A phenylalanine near the end of the target's PDZ fold lay at the heart of the modelled site, ringed by side chains from the nanobody's framework and all three CDRs. The target was a PDZ domain-containing protein from Rhabditomorpha, and its sequence here may represent just one domain.

Target sequence: MERVTVRMARSDRRTPWGFGVTEAPDGAVLIVNVIGGSLADRAGLRNGDVVDKLEDLDNLDINAVDRLLVTAHEKIELIVTRFVLTGNGKKWQKLPRKP

Starting nanobody: QVQLVESGGGSVQAGGSLRLSCAASGRTDSIIHMAWFRQAPGKERENVAVIILVIGEAYYAESVKGRFTISRDNAKNTVYLQMNSLKPEDTAVYYCAAIVVPRGGYFVPSLYFYWGQGTQVTVSS

Backbone model:
Amino acid sequence: MERVTVRMARSDRRTPWGFGVTEAPDGAVLIVNVIGGSLADRAGLRNGDVVDKLEDLDNLDINAVDRLLVTAHEKIELIVTRFVLTGNGKKWQKLPRKP
Amino acid sequence: QVQLVESGGGSVQAGGSLRLSCAASGRTDSIIHMAWFRQAPGKERENVAVIILVIGEAYYAESVKGRFTISRDNAKNTVYLQMNSLKPEDTAVYYCAAIVVPRGGYFVPSLYFYWGQGTQVTVSS
Repeated sequence: MERVTVRMARSDRRTPWGFGVTEAPDGAVLIVNVIGGSLADRAGLRNGDVVDKLEDLDNLDINAVDRLLVTAHEKIELIVTRFVLTGNGKKWQKLPRKP
Repeated sequence: QVQLVESGGGSVQAGGSLRLSCAASGRTDSIIHMAWFRQAPGKERENVAVIILVIGEAYYAESVKGRFTISRDNAKNTVYLQMNSLKPEDTAVYYCAAIVVPRGGYFVPSLYFYWGQGTQVTVSS
């Protein structure tokens, strides 16, 4: 696993960051719904990342994360804990979903 | 605590298929991801596939992409690894892993892994 610092900036507060959050078991906050090509995607945020810090604050529950994202202006910084595939720096690649 | 039991391993000729199963028991509601790893003799254990349980999205190592599929049952207690177009280099012990975030006391979020016993897969030329 690794810890990743993710920084993104926008010139217009109406531009979405391009990700959501959800509550995971035992109160952890997971990154979900990263939109391909979005600010979040380009900044290196990935689905399944566990939120460690947001705007240098730790120990955040989902309500605190939501409040910080609402108050954010033109930039945000996250630190996330990521499960990574081992090997030659290979990245996550999504395959089409099939039942 | 979480216990994991793999099954479905065996021997097959190159080009063949196998389906592995991993049954989870215990505190299965604490699991955020399920994954398959493998370890060939003399090599480090490597991640093969992972599924993010809350959204059902799967991710794969480049070496198995398009050939292997991770999936889960509706109860999220069992995950599968469908392995198609098997090659001799896929020969390894395959391990199921369950990933949780321990939340006892004061800590930076971390990932904890529960492991199965492993199941042998042998692909002969």

That phenylalanine was target F83, with residues numbered sequentially along each chain rather than by an antibody scheme. All structures and effects on binding were computed predictions, not measurements. Each mutant was made from, and compared with, the incumbent, meaning the best design so far.

The first mutant carried V100T in CDR3, and predicted binding was sharply reduced. Binder V100 had made no consistent contact with the target, yet the mutant could not be placed reliably. Threonine swaps a methyl group for a hydroxyl, which may have disturbed the loop's own packing, but the contacts offered no explanation.

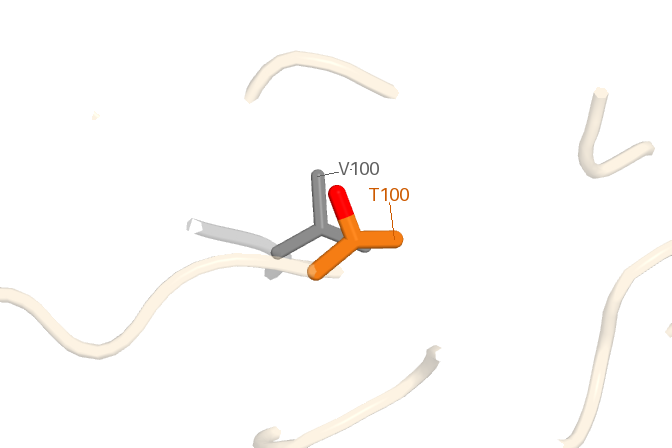
The V100T site, with the old side chain gray and the new one orange; target residues, blue in close-ups, are too distant to appear here. These views use one predicted model apiece and draw its polar contacts as dashes; the discussion ignores those that don't recur across predictions.

I32T, in CDR1, greatly reduced predicted binding. The isoleucine had rested against target P25, and with threonine no dependable complex emerged. A smaller, more polar side chain was probably a poorer partner for the nonpolar proline ring.

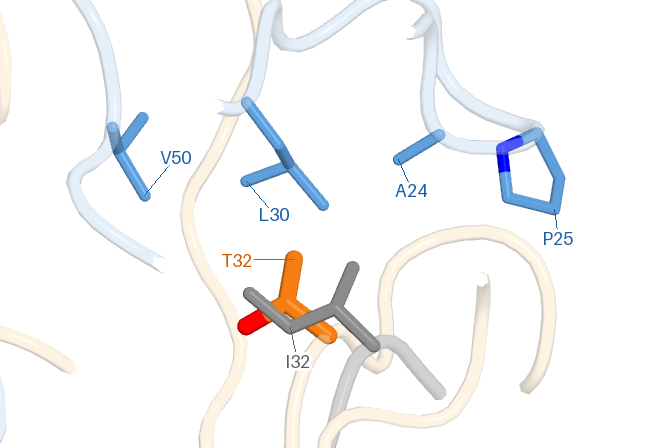
I32T with target A24, P25, L30 and V50.

With L111F in CDR3, predicted binding was reduced. Leucine had touched target M1, T81 and F83, and the larger ring reached target V50 and R82 as well. However, the nanobody shifted: binder I32 left target P25, and binder H33 lost its packing against target G48 and its hydrogen bond to that residue's backbone. The local gain seemed to be outweighed by the cost to CDR1.

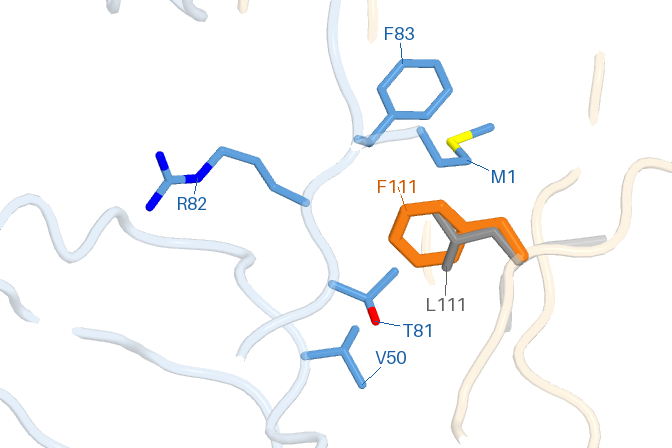
L111F with target M1, V50, T81, R82 and F83.

Combining I31Y in CDR1, V50A in CDR2 and P109L in CDR3 reduced predicted binding severely. Binder I31 had only grazed target P25, but binder V50 had packed against target F83 and W92. Binder P109 had lain on target V50 and D52, with backbone hydrogen bonds to target R3 and T81. The mutant had no trustworthy pose. Lost nonpolar bulk or lost proline rigidity could have contributed, but no single change could be blamed.

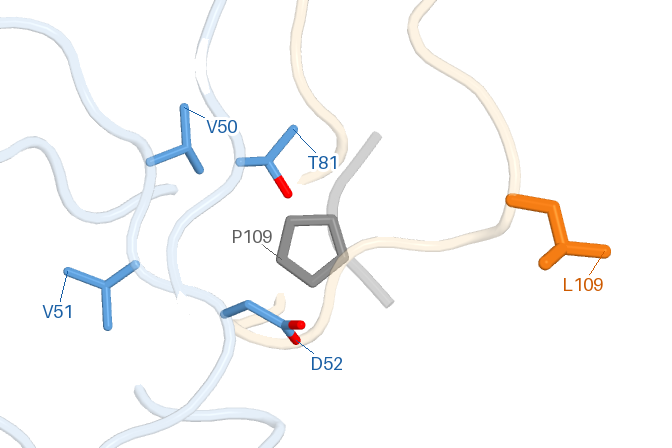
P109L with target V50, V51, D52 and T81.

The next mutant joined I55V and Y59K in CDR2 with L111F, and predicted binding improved. Binder V55 kept its contact with target V32 but gave up target N47, while binder K59 lay against target L85 instead of the tyrosine's partners, target W92 and K94. Binder F111 made the same contacts as when tried alone. The pose shifted again, with similar losses in CDR1, but this time that loop found replacements: binder D29, I32 and H33 met target P25, L30 and F83, respectively.

A change that was unfavorable alone could therefore belong to a favorable set, perhaps because the CDR2 changes helped the nanobody settle around the larger ring. All three were carried forward in the new incumbent.

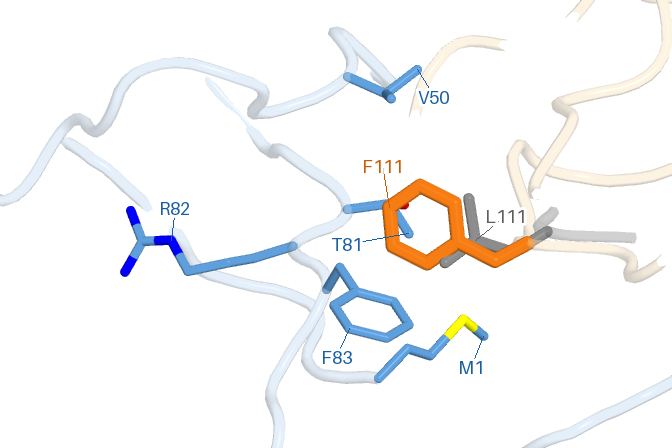
L111F beside target M1, V50, T81, R82 and F83, with the old binder overlaid on the new pose.

Predicted binding was reduced by F111H in CDR3. The phenylalanine had covered target M1, V50, T81, R82 and F83, whereas histidine held no lasting contact. As the nanobody moved, binder I99 reached target M1 and binder R103 reached target L60 and D61, but binder V101 and Y112 left target A28 and P96. This largely nonpolar patch appeared to suit a hydrocarbon ring better than a polar one.

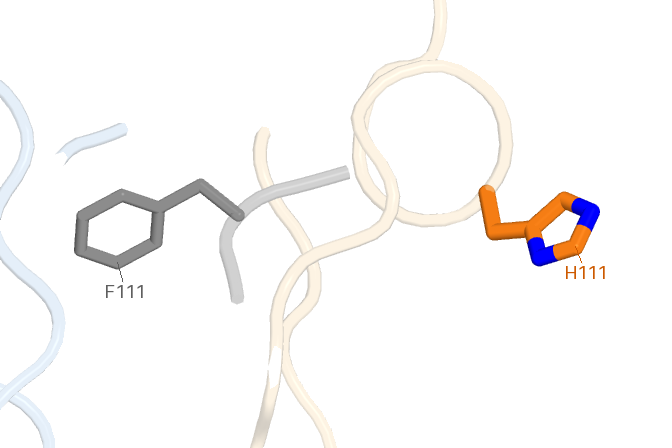
The F111H site, with no target residue near enough to be drawn.

The CDR2 change E57T brought a large reduction in predicted binding. Glutamate had formed a hydrogen bond with target N47, and the mutant's position on the target was uncertain. Shortening the side chain may have unsettled this edge of the interface in this particular incumbent, but without a reliable model, a broken hydrogen bond could not be assumed.

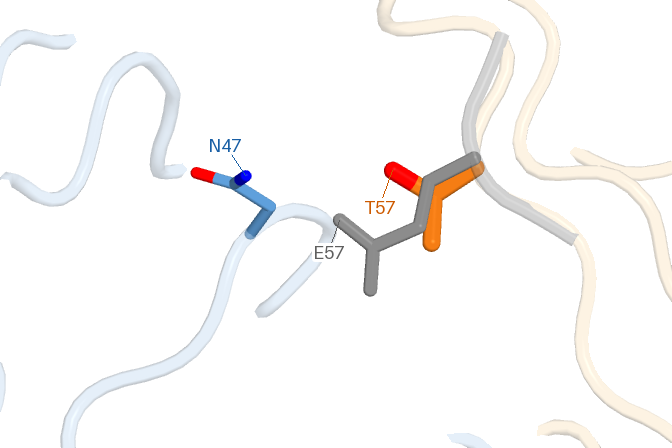
E57T with target N47.

F107G, in CDR3, left predicted binding essentially unchanged. The ring had leaned on target P96, whereas glycine merely brushed target N59, and binder Y112 also lost touch with target P96. Packing on that proline apparently contributed little, or a more flexible loop made up for it. The incumbent kept F107.

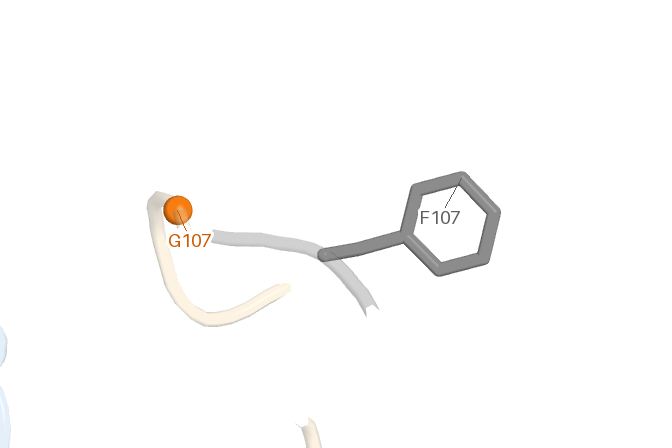
The F107G site, with no target residue within drawing range.

When CDR3 received F113D, predicted binding was strongly reduced. Binder F113 had packed against target F83 and W92, and its backbone had hydrogen-bonded to that of target Q93. Aspartate gave no credible pose. It probably both emptied a space in the aromatic cluster and put a charge where shedding water would be costly.

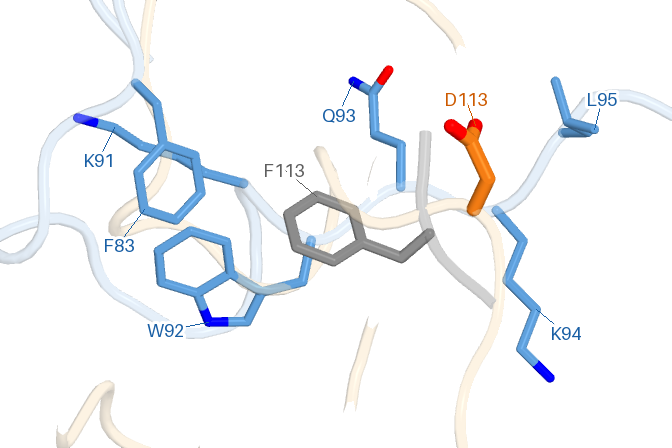
F113D with target F83, K91, W92, Q93, K94 and L95.

A mutant bearing I52N in CDR2 with S110F and F113Y in CDR3 showed greatly reduced predicted binding. Binder I52 had only skimmed target N47 and G48, as binder S110 had target M1 and Q93, leaving F113 as the one firmly engaged residue of the three. The complex could not be modelled with confidence. Tyrosine's hydroxyl may have fitted poorly by target F83 and W92, but either accompanying change could also have been responsible.

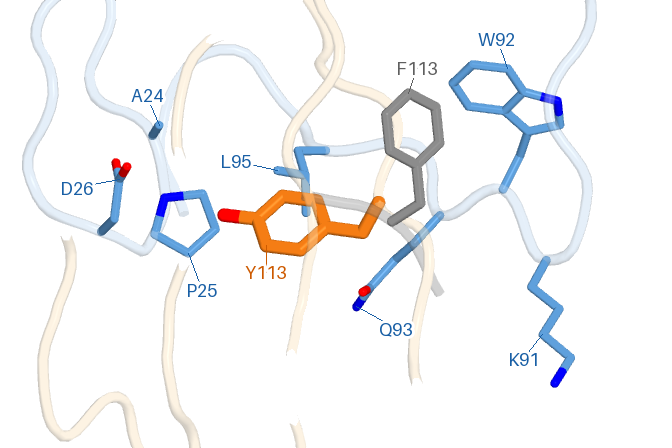
F113Y with target residues including P25, D26, W92, Q93 and L95.

P102R, in CDR3, improved predicted binding. Proline had touched target L95, whereas arginine lay against target D26. Nearby, binder R103 gained packing on target A28 and D61, and binder F107 on target D58, although binder V101 left target V50 and binder F111 left target R82 and F83. A positive side chain plausibly suited this acidic region, even though R102 formed no salt bridge, and removing proline may have let the loop rearrange. This mutant became the incumbent.

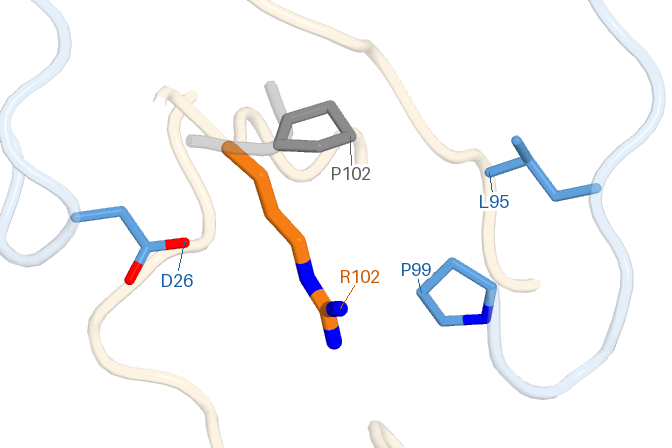
P102R with target D26, L95 and P99.

Together, E57T and K59Y in CDR2 and F107G in CDR3 reduced predicted binding. Binder T57 kept the hydrogen bond to target N47, so threonine could reach it in this setting, and binder Y59 touched target L85 as lysine had. Binder F107, however, had by now been packing on target D58 and sharing a backbone hydrogen bond with target N59, and glycine scarcely met either. Binder V54 also lost target L30. These losses could account for the result, though the three changes were not separable. A previously neutral change need not stay neutral once its loop has new partners.

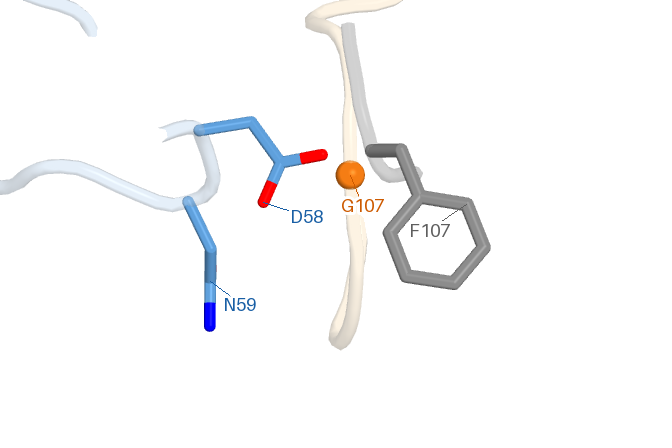
F107G with target D58 and N59.

With V108G in CDR3, predicted binding was improved. Valine and glycine alike made only glancing contact with target D52, and the differences lay elsewhere in the loop. Binder R103 exchanged hydrogen bonds to the backbone of target N59 and L60 for a salt bridge with target D61, while binder F107 came off target D58. Glycine's backbone freedom may have allowed the charges to pair. The change was kept in the incumbent.

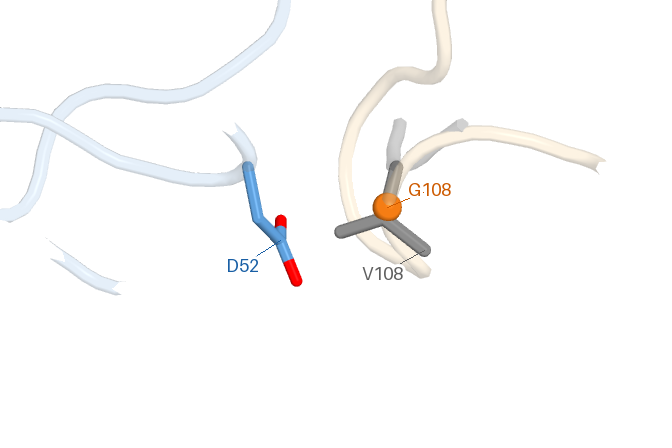
V108G with target D52.

Y114N, at the end of CDR3, reduced predicted binding. Tyrosine had no persistent partner on the target, and asparagine barely reached target R97. Yet salt bridges disappeared elsewhere, between binder R27 and target D26 and between binder R103 and target D61. The tyrosine may have braced the loops that presented those arginines.

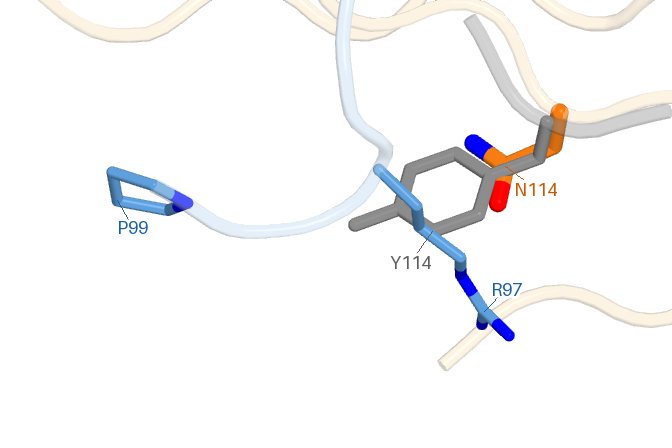
Y114N with target R97 and P99.

The CDR3 change P109D reduced predicted binding by a wide margin. Proline had sat against target V50 and D52, while aspartate only grazed target V51. Binder R102 lost target D26, binder R103 moved from target D61 toward target D26 and G27, and binder framework residue N47 lost target F83. A new contact between binder I99 and target M1 did not compensate. Repulsion from target D52 and loss of the proline's constraint were both plausible causes, and the latter would also fit the earlier mutant containing P109L.

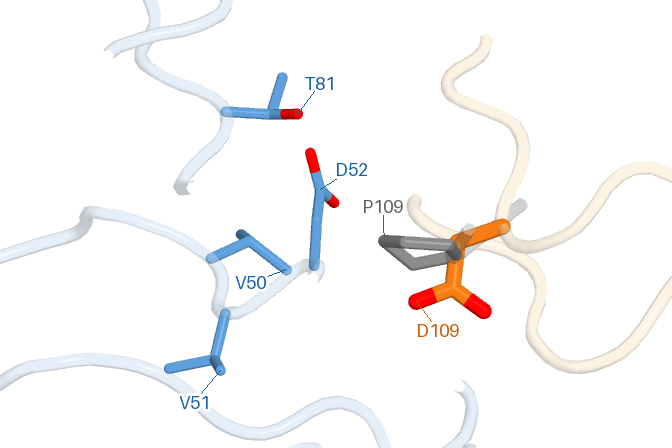
P109D with target V50, V51, D52 and T81.

For F111Q in CDR3, predicted binding was reduced. The ring had spanned target M1, V50 and T81, of which glutamine retained only M1. Binder V101 regained target V50 and binder Y106 made a backbone hydrogen bond to target D58, while binder R103 lost target A28. As with histidine, a polar side chain seemed unable to replace the broad nonpolar face of phenylalanine.

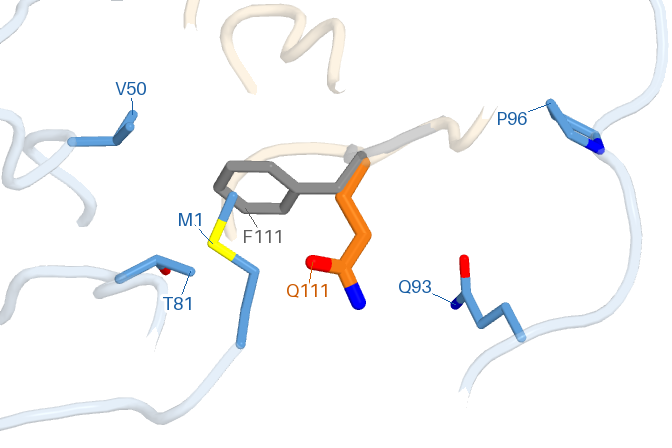
F111Q with target M1, V50, T81, Q93 and P96.

The best design overall was the incumbent carrying I55V, Y59K, P102R, V108G and L111F. Its predicted binding was greatly improved over that of the starting nanobody, and its interface was modelled with confidence.

Final nanobody: QVQLVESGGGSVQAGGSLRLSCAASGRTDSIIHMAWFRQAPGKERENVAVIILVVGEAKYAESVKGRFTISRDNAKNTVYLQMNSLKPEDTAVYYCAAIVVRRGGYFGPSFYFYWGQGTQVTVSS

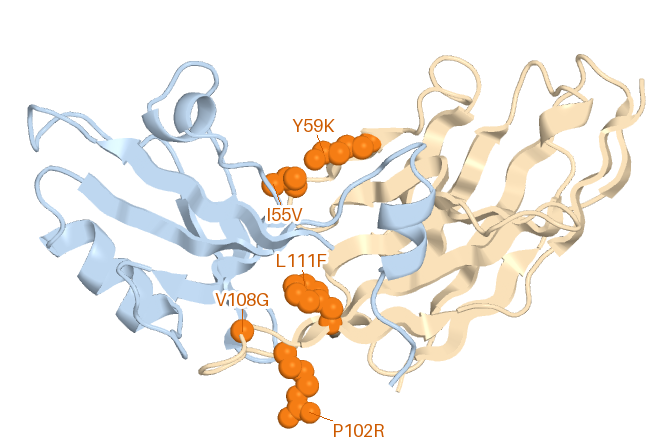
The whole final complex, with the target pale blue, the binder pale orange and the side chains that differ from the start as orange spheres.

Taken together, the predictions favored a binder that enclosed target F83 in mostly nonpolar side chains, supplied here by binder H33, F37, N47, V50, I99 and F113. Next to that cluster, they favored phenylalanine at binder position 111 over target M1, V50 and T81, in the company of binder V55 and K59, and proline at 109 against target V50 and D52. The target's acidic D26 and D61 were best served by arginines at binder positions 27, 102 and 103, with glycine at 108 apparently helping CDR3 adjust. At the edges, the models preferred to keep binder I32 nonpolar and binder E57 hydrogen-bonded to target N47.

The predictions disfavored aspartate at binder positions 109 and 113, polar side chains at 111, and polar replacements for binder V100 and Y114, which mattered despite lacking steady contact with the target.